Changing an antibody Fv against a PemK/MazF family toxin

The target is a type II toxin-antitoxin system PemK/MazF family toxin from a Chloroflexota bacterium: MDFADSGGHVIRGPHPALVIQTDRLGRSSTVIVAPMTSAARAAGYAPPFLVSVAAGESGLPRDGWVKCDQPTTLPTSLLGPRVGRLSPAALERLDAALRFVFELD

The starting Fv, numbered sequentially along its heavy (H:) and light (L:) chains, is: VH: EVQLVESGGGLVQPGGSLRLSCAASGFSIKYHIMHWVRQAPGQGLEWVAYIFPILDSTSYADSVKGRFTISADTSKNTAYLQMNSLRAEDTAVYYCARTGPGSRPGSSRRVFAYWGQGTLVTVSS VL: DIQMTQSPSSLSASVGDRVTITCRASQSIGSYLAWYQQKPGKAPKLLIYSASSLQSGVPSRFSGSRSGTDFTLTISSLQPEDFATYYCQQYYGLNLITTFGQGTKVEIK

Predicted starting complex, target first:
């Protein structure tokens, strides 16, 4: 499996996920992902750990959110096919959300 | 250095509207969590709303939900509080505040390390 | 909603006294509690965050402690400049919704 840069690849599966791990770690039997959801967003609910992603960016059929409060390590063998990749603007938002969750500057 | 300057307060009748501004300098508001906190005369502090501009993440206290809108213009480095359907109980000094830095033991990222001077809003007939 | 019950609402003390102010949270908030000082006509000033971490520039006579859902601000030897109102703030969770206690006014006798 080839993750060409510092993450941002959308993986199709039973639940879609975003690879948030750098490919600079070399080949590994595991990968860190953040789950994605297309569930409707409640009015006025915009917590700082959800990153909105348009369908055109994600390669998924609907707009959705990356759940940055739920990073998960998976065996690499469990990854489904890659269906999309975040834009540079979406990666900037992802970075901000991850820094918020981990309380980093 | 970090500075926050509120403006736009004044006297308004019930049911009226005002827009408060918080002009920031010494940092970019795009990457920081900005808050409004108010204090009615002789009373305690009440959190009103936050915005995290890079994420367009916002939330409001129940007492203002549906009437107030927080926003930011990152090109002007300014946060705003649009206050509609004002009531007498909205009379207060309104402070803009920014959280402290992260990545320390006991991070101050969610506490108010920087405050403006406040702007007075009076809602009275 | 997390309520913060702050006590007492006011107190009078003399210079040199040990002063304690308490906040009780309506549920567990871990150590996600801050203390602020506010003097008349001024914005609040952060004193303590994470229940017991002293903010830079704050005198060491100020300290904070936690016992379960009870939090205490202590001024070990009250000085004339400590005449102010003190507030606690809970900031539990990642949603950034936060609440303050009602305040404790400290008056110099």
């Amino acid at each position: 499996m080839d993750f060409a840069d510092s993450g941002g690849h959308v993986i199709r599966g039973p639940h879609p996920a975003l690879v948030i791990q750098t490919d600079r770690l070399g080949r590994s039997s595991t990968v860190i992902v953040a789950p994605m959801t297309s569930a409707a967003r409640a009015a006025g609910y915009a917590p700082p750990f959800l990153v909105s992603v348009a369908a055109g960016e994600s390669g998924l059929p609907r707009d959705g959110w990356v759940k940055c409060d739920q990073p998960t390590t998976l065996p690499t063998s469990l990854l489904g096919p890659r269906v999309g990749r975040l834009s540079p603007a979406a990666l900037e938002r992802l970075d901000a959300a991850l820094r918020f969750v981990f309380e980093l500057d | 250095e970090v500075q926050l300057v509120e403006s736009g307060g004044g006297l308004v009748q019930p049911g009226g509207s005002l827009r408060l501004s918080c002009a920031a300098s010494g940092f970019s508001i795009k990457y920081h969590i900005m808050h409004w906190v108010r204090q009615a005369p002789g009373q305690g502090l009440e959190w009103v709303a936050y915005i995290f501009p890079i994420l367009d993440s916002t939330s409001y206290a129940d007492s203002v939900k549906g009437r107030f809108t927080i926003s930011a213009d990152t090109s002007k480095n300014t946060a705003y509080l649009q206050m509609n359907s004002l009531r007498a109980e909205d009379t207060a000094v309104y402070y803009c505040a920014r959280t402290g830095p992260g990545s320390r033991p006991g991070s101050s990222r969610r506490v108010f390390a920087y405050w403006g001077q406040g702007t007075l809003v009076t809602v009275s007939s | 909603d997390i309520q913060m019950t702050q006590s007492p609402s006011s107190l009078s003390a003399s210079v040199g006294d040990r002063v304690t102010i308490t906040c009780r949270a309506s549920q567990s908030i871990g150590s996600y509690l801050a203390w602020y000082q506010q003097k008349p006509g001024k914005a609040p000033k952060l004193l303590i965050y994470s229940a017991s971490s002293l903010q830079s520039g704050v005198p060491s006579r100020f300290s904070g402690s936690r016992s379960g859902t009870d939090f205490t601000l202590t001024i070990s030897s009250l000085q004339p400049e400590d005449f102010a109102t003190y507030y606690c703030q809970q900031y539990y969770g990642l949603n950034l919704i936060t609440t303050f206690g009602q305040g404790t006014k400290v008056e110099i006798k």

All structures and binding outcomes here are computed predictions, not measurements.

The first mutant makes the changes H:S57N and L:N95M to the starting Fv, our initial reference. H:S57 hydrogen-bonds to the backbone of target A46 and rests on P48, which L:N95 only grazes (unprefixed residues are the target's). Does the mutant bind more or less avidly? More avidly, the prediction suggests. H:N57 lies against A46 and bonds to the backbone of P47 and L50, while L:M95 meets Y45, P47 and F49. An amide plausibly suits the loop's exposed backbone, and methionine its nonpolar rings, though their contributions cannot be separated. This mutant becomes the reference.

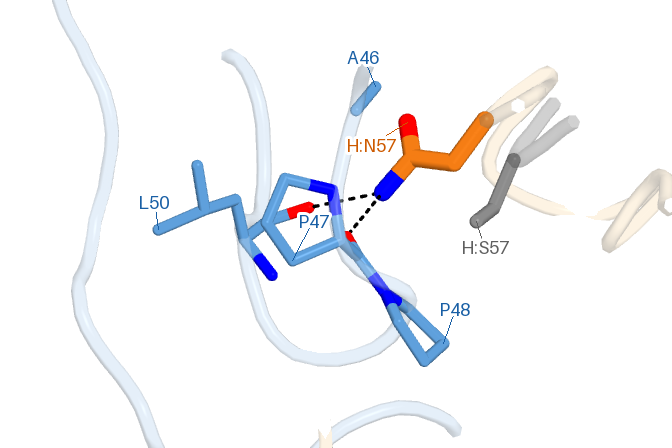
H:S57N beside target A46, P47, P48 and L50, with the old side chain gray, the new one orange and the target blue. Dashes in these pictures mark polar contacts in a single prediction; the discussion ignores those that don't recur across predictions.

The next mutant combines H:I33A and H:F52W with the reversions H:N57S and L:M95N. H:I33 touches F100, and H:F52 touches P48 and A96. True or false: these changes would cost binding. True, much predicted binding is lost, and no reliable pose emerges. The reversions merely restore starting residues, so shrinking H:I33 or enlarging H:F52 may also spoil the nonpolar fit. The reference stays.

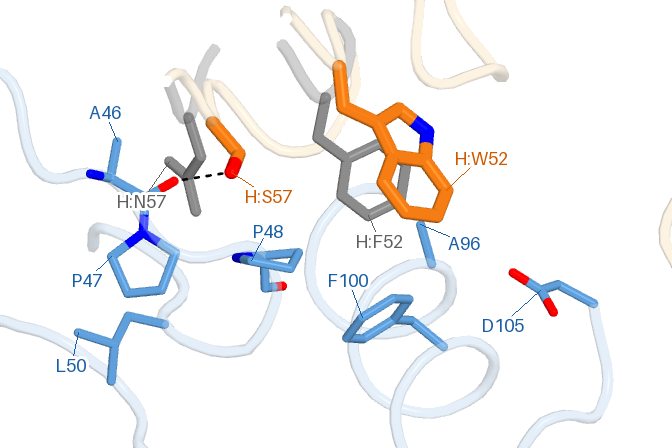
H:N57S and H:F52W near target A46, P48, A96 and F100.

H:S59 rests on Y45, H:S103 shares a backbone hydrogen bond with E103, H:R110 forms a salt bridge to E103, and L:Y32 brushes it. Are H:S59R, H:S103D, H:R110S and L:Y32E together positive, negative or null for predicted affinity? Null, most likely. H:R59 bonds to the backbone of G44 and A46, but H:D103 and H:S110 make no lasting contact, and L:E32 puts like charge near E103. Gains may offset losses, or the lost contacts may matter little. None is carried forward.

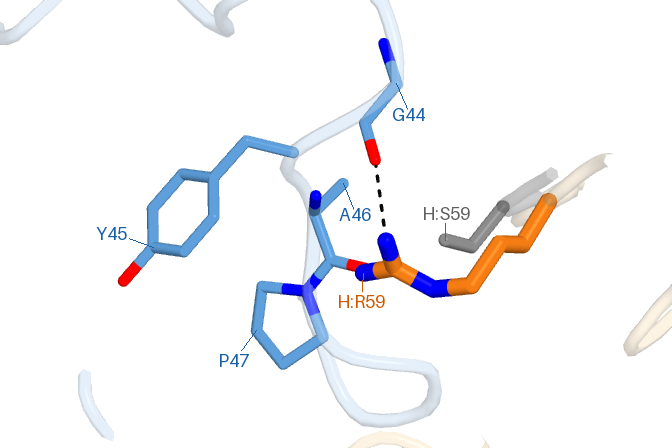
H:S59R beside target G44, Y45, A46 and P47.

Is a mutant with H:K30D, H:Y31E, H:S59E and H:R110L going to bind worse? H:K30 salt-bridges to E92 and H:Y31 hydrogen-bonds to it, while H:S59 meets Y45 and H:R110 pairs with E103. Yes, it is predicted to bind far worse, with no dependable pose, and is dropped. Replacing the partners of E92 with acids probably turns attraction into repulsion.

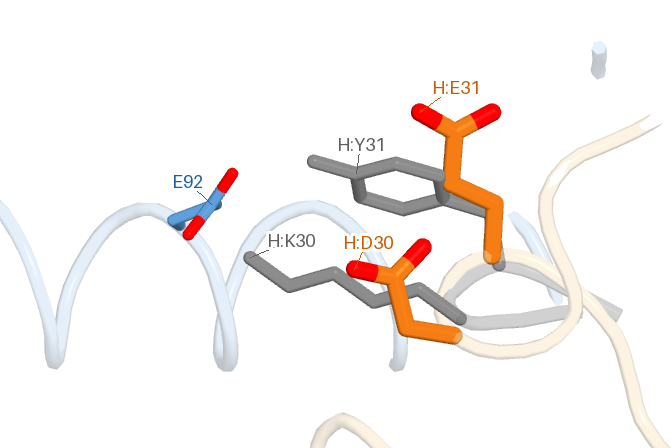
H:Y31E and H:K30D near target E92, with the mutant laid onto the reference pose.

Would H:S59E, H:R104T, H:R110K and L:Y32H leave the Fv binding any differently from the reference? H:S59 lies on Y45, H:R104 bonds to the F102 backbone, H:R110 pairs with E103, and L:Y32 skims it. Yes, it is expected to bind much more weakly, so the reference stands. No trustworthy pose is found. Glutamate at H:59, shared with the previous mutant, is a suspect because it cannot donate hydrogen bonds to backbone carbonyls.

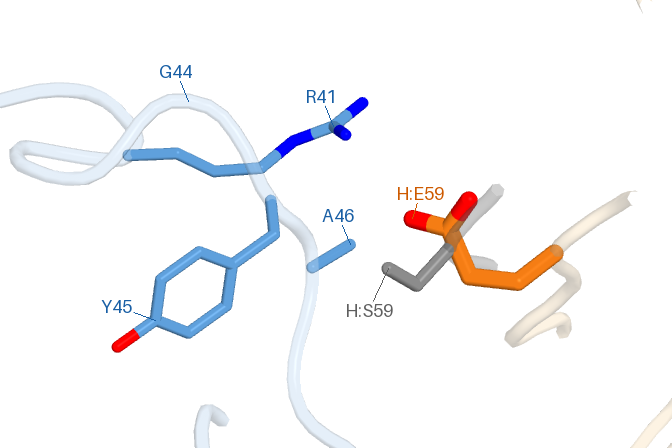
H:S59E with target R41, G44, Y45 and A46.

H:H32 and L:Y92 have no steady target contact, H:T58 bonds backbone to backbone with A46, and L:L94 touches F49, F100 and V101. After H:H32K, H:T58P, L:Y92G and L:L94V, is binding more or less avid? More avid, by prediction, and this becomes the reference. H:P58 keeps the A46 bond, H:K32 and L:G92 stay out of contact, and L:V94 only grazes Y45. Elsewhere, H:I33 and H:L55 gain P48 and H:S59 bonds to the A46 backbone, while heavy-chain CDR3 loses some contacts with E103 and D105. Proline may stiffen the strand facing A46, but no single change can be credited.

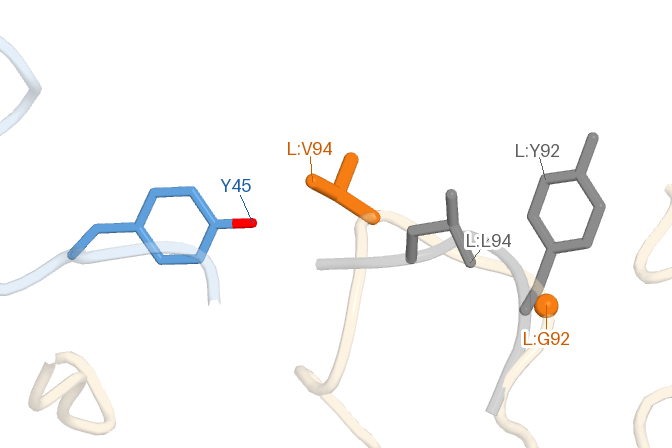
L:L94V and L:Y92G near target Y45, with the old binder laid onto the new pose.

True or false: H:I33V, H:N57P, H:G102R and L:I97V would cost binding. H:I33 sits on P48 and F100, H:N57 bonds to the backbone of P47 and L50, H:G102 skims E103 and D105, and L:I97 meets Y45. True, the predicted loss is large and no credible pose remains. Proline cannot donate asparagine's hydrogen bonds, and the shorter valines may loosen packing. The reference is kept.

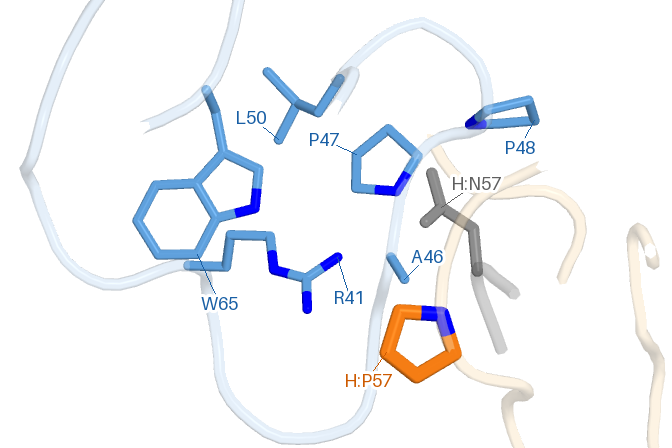
H:N57P among target A46, P47, P48, L50 and W65.

Rate H:Y50R, H:I54K, H:N57D and H:R109Y as positive, negative or null for predicted affinity. H:Y50 and H:N57 bond to the backbone of the loop around P48, and H:I54 lies along E92, R93 and A96. H:R109 rests on F100, bonds to its backbone and salt-bridges to E103. Strongly negative, most likely, and the mutant is set aside without a reliable pose. It probably suffers from putting charges into close-packed sites while removing the charge that complements E103.

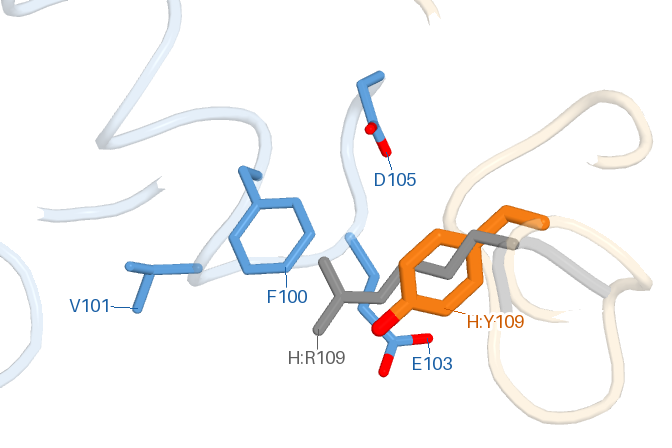
H:R109Y near target F100, V101, E103 and D105, with the mutant laid onto the reference pose.

H:Y31 hydrogen-bonds to E92 and H:Y50 to the A46 backbone, H:I54 spans E92, R93 and A96, and L:L96 touches P48 and F100. Is the mutant with H:Y31F, H:Y50L, H:I54V and L:L96M going to bind worse? Yes, far worse in the prediction, so it is dropped. H:F31 and H:V54 touch only A96, H:L50 touches only P48, and L:M96 keeps leucine's partners. Mild as these changes look, they remove the tyrosine hydroxyls and their hydrogen bonds, a likely cause.

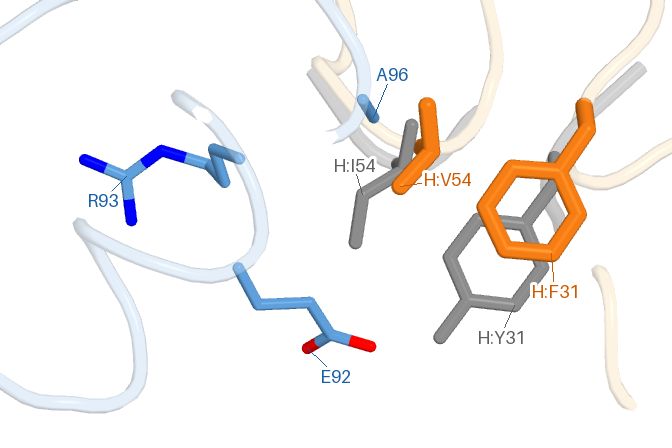
H:I54V and H:Y31F beside target E92, R93 and A96.

Would H:S59R with H:G102L change binding? H:S59 now both rests on Y45 and bonds to the A46 backbone, while H:G102 brushes E103 and D105. Yes, predicted binding is much weaker, and the reference holds. H:R59 keeps the A46 bond but leaves Y45, H:L102 finds no steady partner, and H:Y50 loses its own bond to A46. Since H:S59R appeared in an earlier neutral mutant, the cost may lie in losing glycine's flexibility or in how arginine fits this newer reference.

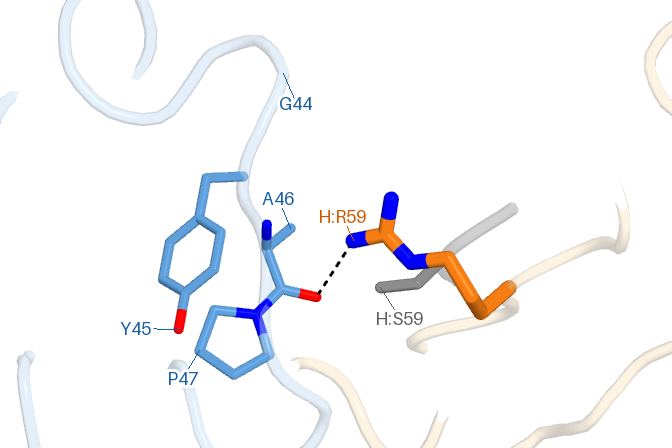
H:S59R beside target G44, Y45, A46 and P47.

H:I54 lies against the helix at E92, R93 and A96, and H:R109 engages F100 and E103. After H:I54N and H:R109V, does the Fv bind more or less avidly? Far less avidly, the modelling suggests, with no dependable pose. Asparagine is probably a poor substitute for nonpolar bulk, and valine has neither arginine's reach nor its charge. Neither change is kept.

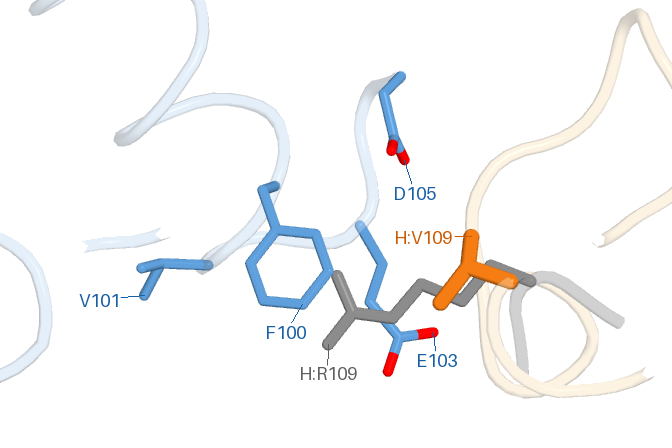
H:R109V near target F100, V101, E103 and D105, with the mutant laid onto the reference pose.

True or false: H:Y31L, H:Y50M, H:G102D and H:R109M would cost binding. The tyrosines bond to E92 and A46, H:G102 skirts E103 and D105, and H:R109 pairs with E103. True, predicted binding falls steeply, no convincing pose appears, and the reference stays. Leucine and methionine cannot replace those polar links, and the new aspartate may be repelled by the target's acidic tail.

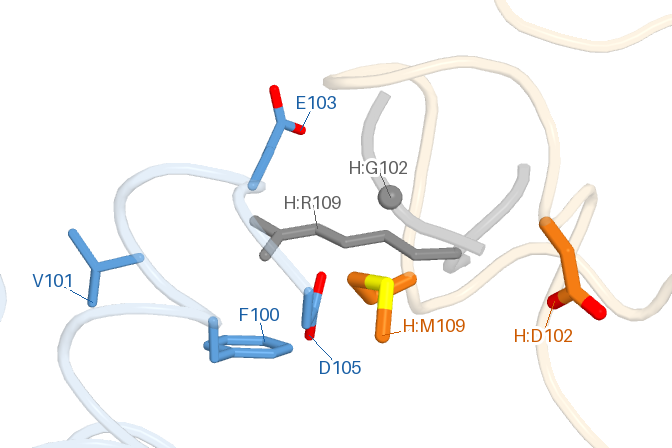
H:R109M and H:G102D near target F100, V101, E103 and D105.

H:F52 touches P48 and A96, H:P58 bonds to the A46 backbone, L:V94 grazes Y45, and L:M95 lies on Y45 and F49. Are H:F52W, H:P58E, L:V94L and L:M95D positive, negative or null for predicted affinity? Strongly negative, most likely, with no reliable pose, so all are discarded. Aspartate should suit an aromatic patch poorly, and tryptophan may again be too large at H:52.

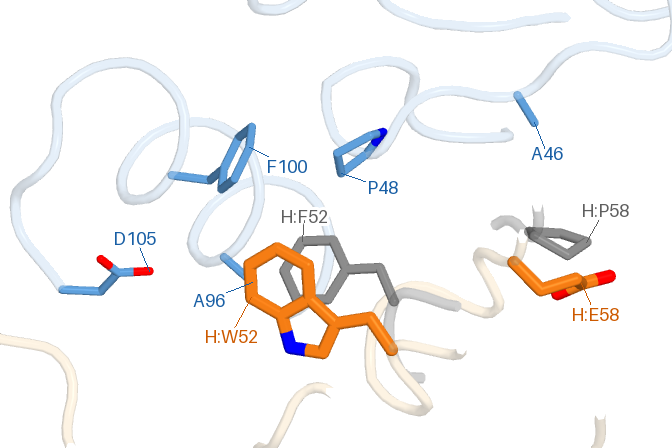
H:F52W and H:P58E with target A46, P48, A96 and F100.

Is the mutant carrying H:I33R, H:L55F, H:P101I and L:L96R going to bind worse? H:I33 and L:L96 both cover P48 and F100, H:L55 meets P48 and R93, and H:P101 has no steady contact. Yes, far worse by prediction, and it is dropped with no settled pose. The arginines would bring charge onto a nonpolar patch, probably at a heavy cost.

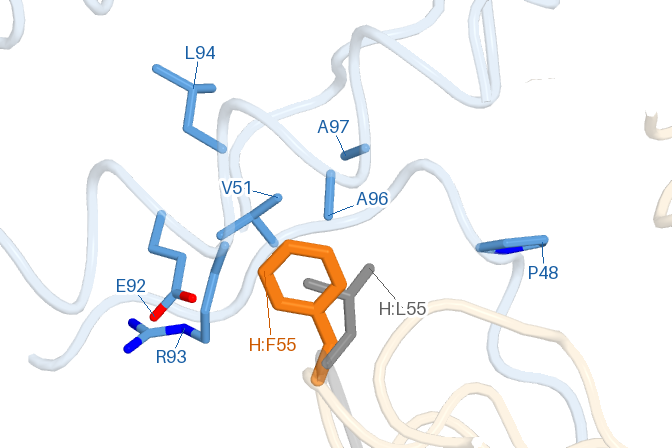
H:L55F near target P48, R93, A96 and A97, with the mutant laid onto the reference pose.

Would H:Y31H with H:S59L alter binding, given that H:Y31 bonds to E92 and H:S59 engages Y45 and A46? Yes, it is expected to be much weaker, so the reference remains. H:H31 only brushes E92 and A96, and H:L59 only skims G44 to A46. H:Y60 and H:K65 also lose G44, and L:I97 loses Y45. Histidine may be too short to bond with E92, while leucine may push the target loop away.

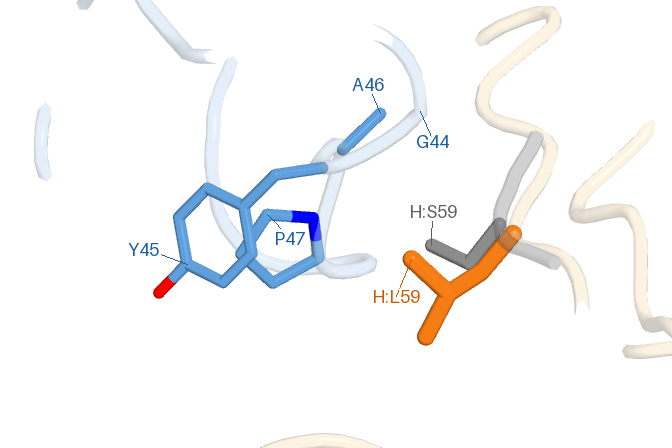
H:S59L beside target G44, Y45, A46 and P47.

After H:S59K and H:P101D, is binding more or less avid? H:S59 contacts Y45 and A46, whereas H:P101 has no lasting partner. Much less avid, the prediction indicates, and neither change is kept. H:K59 still bonds to A46 but leaves Y45, and H:D101 makes no steady contact. H:I33 and H:F52 lose P48, and H:Y50 loses its A46 bond. Lysine may crowd this region, or losing proline may reshape heavy-chain CDR3; the contacts do not settle which.

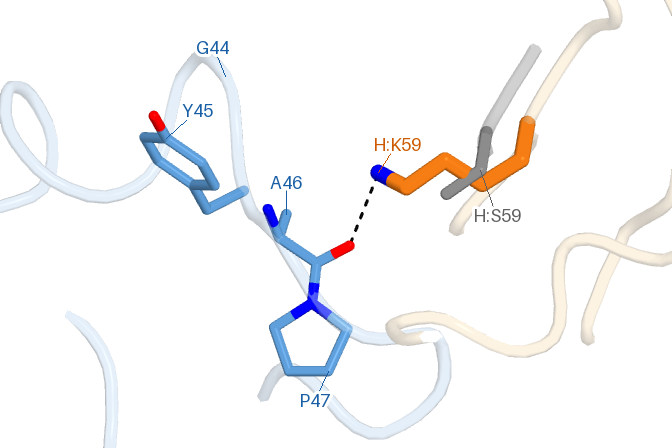
H:S59K beside target G44, Y45, A46 and P47.

H:R104 bonds to the F102 backbone, and H:R109 holds F100 and E103. True or false: H:R104E with H:R109K would cost binding. True, predicted binding is lost, though less drastically, and the reference stands. H:E104 makes no steady contact and H:K109 merely brushes E103 and D105. Lysine keeps the charge but apparently cannot match arginine's flat, hydrogen-bonding tip, and glutamate may be unwelcome near the acidic tail.

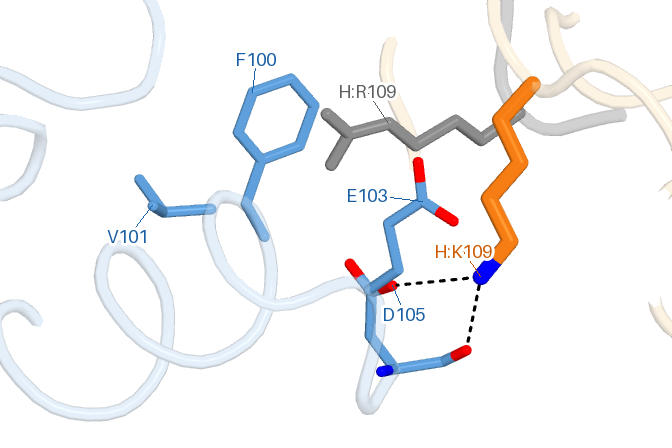
H:R109K beside target F100, V101, E103 and D105.

The best design overall carries H:H32K, H:S57N, H:T58P, L:Y92G, L:L94V and L:N95M. It is predicted to bind far better than the starting Fv, with moderate confidence in the modelled interface.

Its sequence is: VH: EVQLVESGGGLVQPGGSLRLSCAASGFSIKYKIMHWVRQAPGQGLEWVAYIFPILDNPSYADSVKGRFTISADTSKNTAYLQMNSLRAEDTAVYYCARTGPGSRPGSSRRVFAYWGQGTLVTVSS VL: DIQMTQSPSSLSASVGDRVTITCRASQSIGSYLAWYQQKPGKAPKLLIYSASSLQSGVPSRFSGSRSGTDFTLTISSLQPEDFATYYCQQYGGVMLITTFGQGTKVEIK

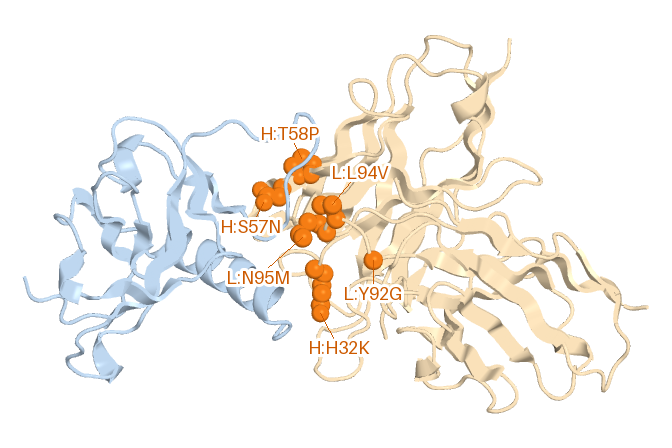
The final complex, with the target pale blue, the binder pale orange and side chains that differ from the start as orange spheres.

What does this target want from a binder? Every mutant combines changes, so the preferences are inferred. Along the loop from G44 to L50, the predictions favor backbone hydrogen bonds from H:Y50, H:N57 and a small H:S59, with proline at H:58 and support from H:Y60 and H:K65. Over Y45, P48, F49, F100 and the helix face at R93 and A96, they favor closely fitted nonpolar side chains: H:I33, H:F52, H:I54, H:L55, L:M95, L:L96 and L:I97. At the acidic edges they favor H:K30 and H:Y31 for E92, and arginines at H:104 and H:109 for the stretch from F100 to E103, while H:R110 seems more dispensable.

The predictions disfavor acids facing E92, charges on the nonpolar patch, tryptophan at H:52, and loss of the tyrosine hydroxyls or H:R109. Replacing H:G102 or enlarging H:S59 never comes with a predicted gain.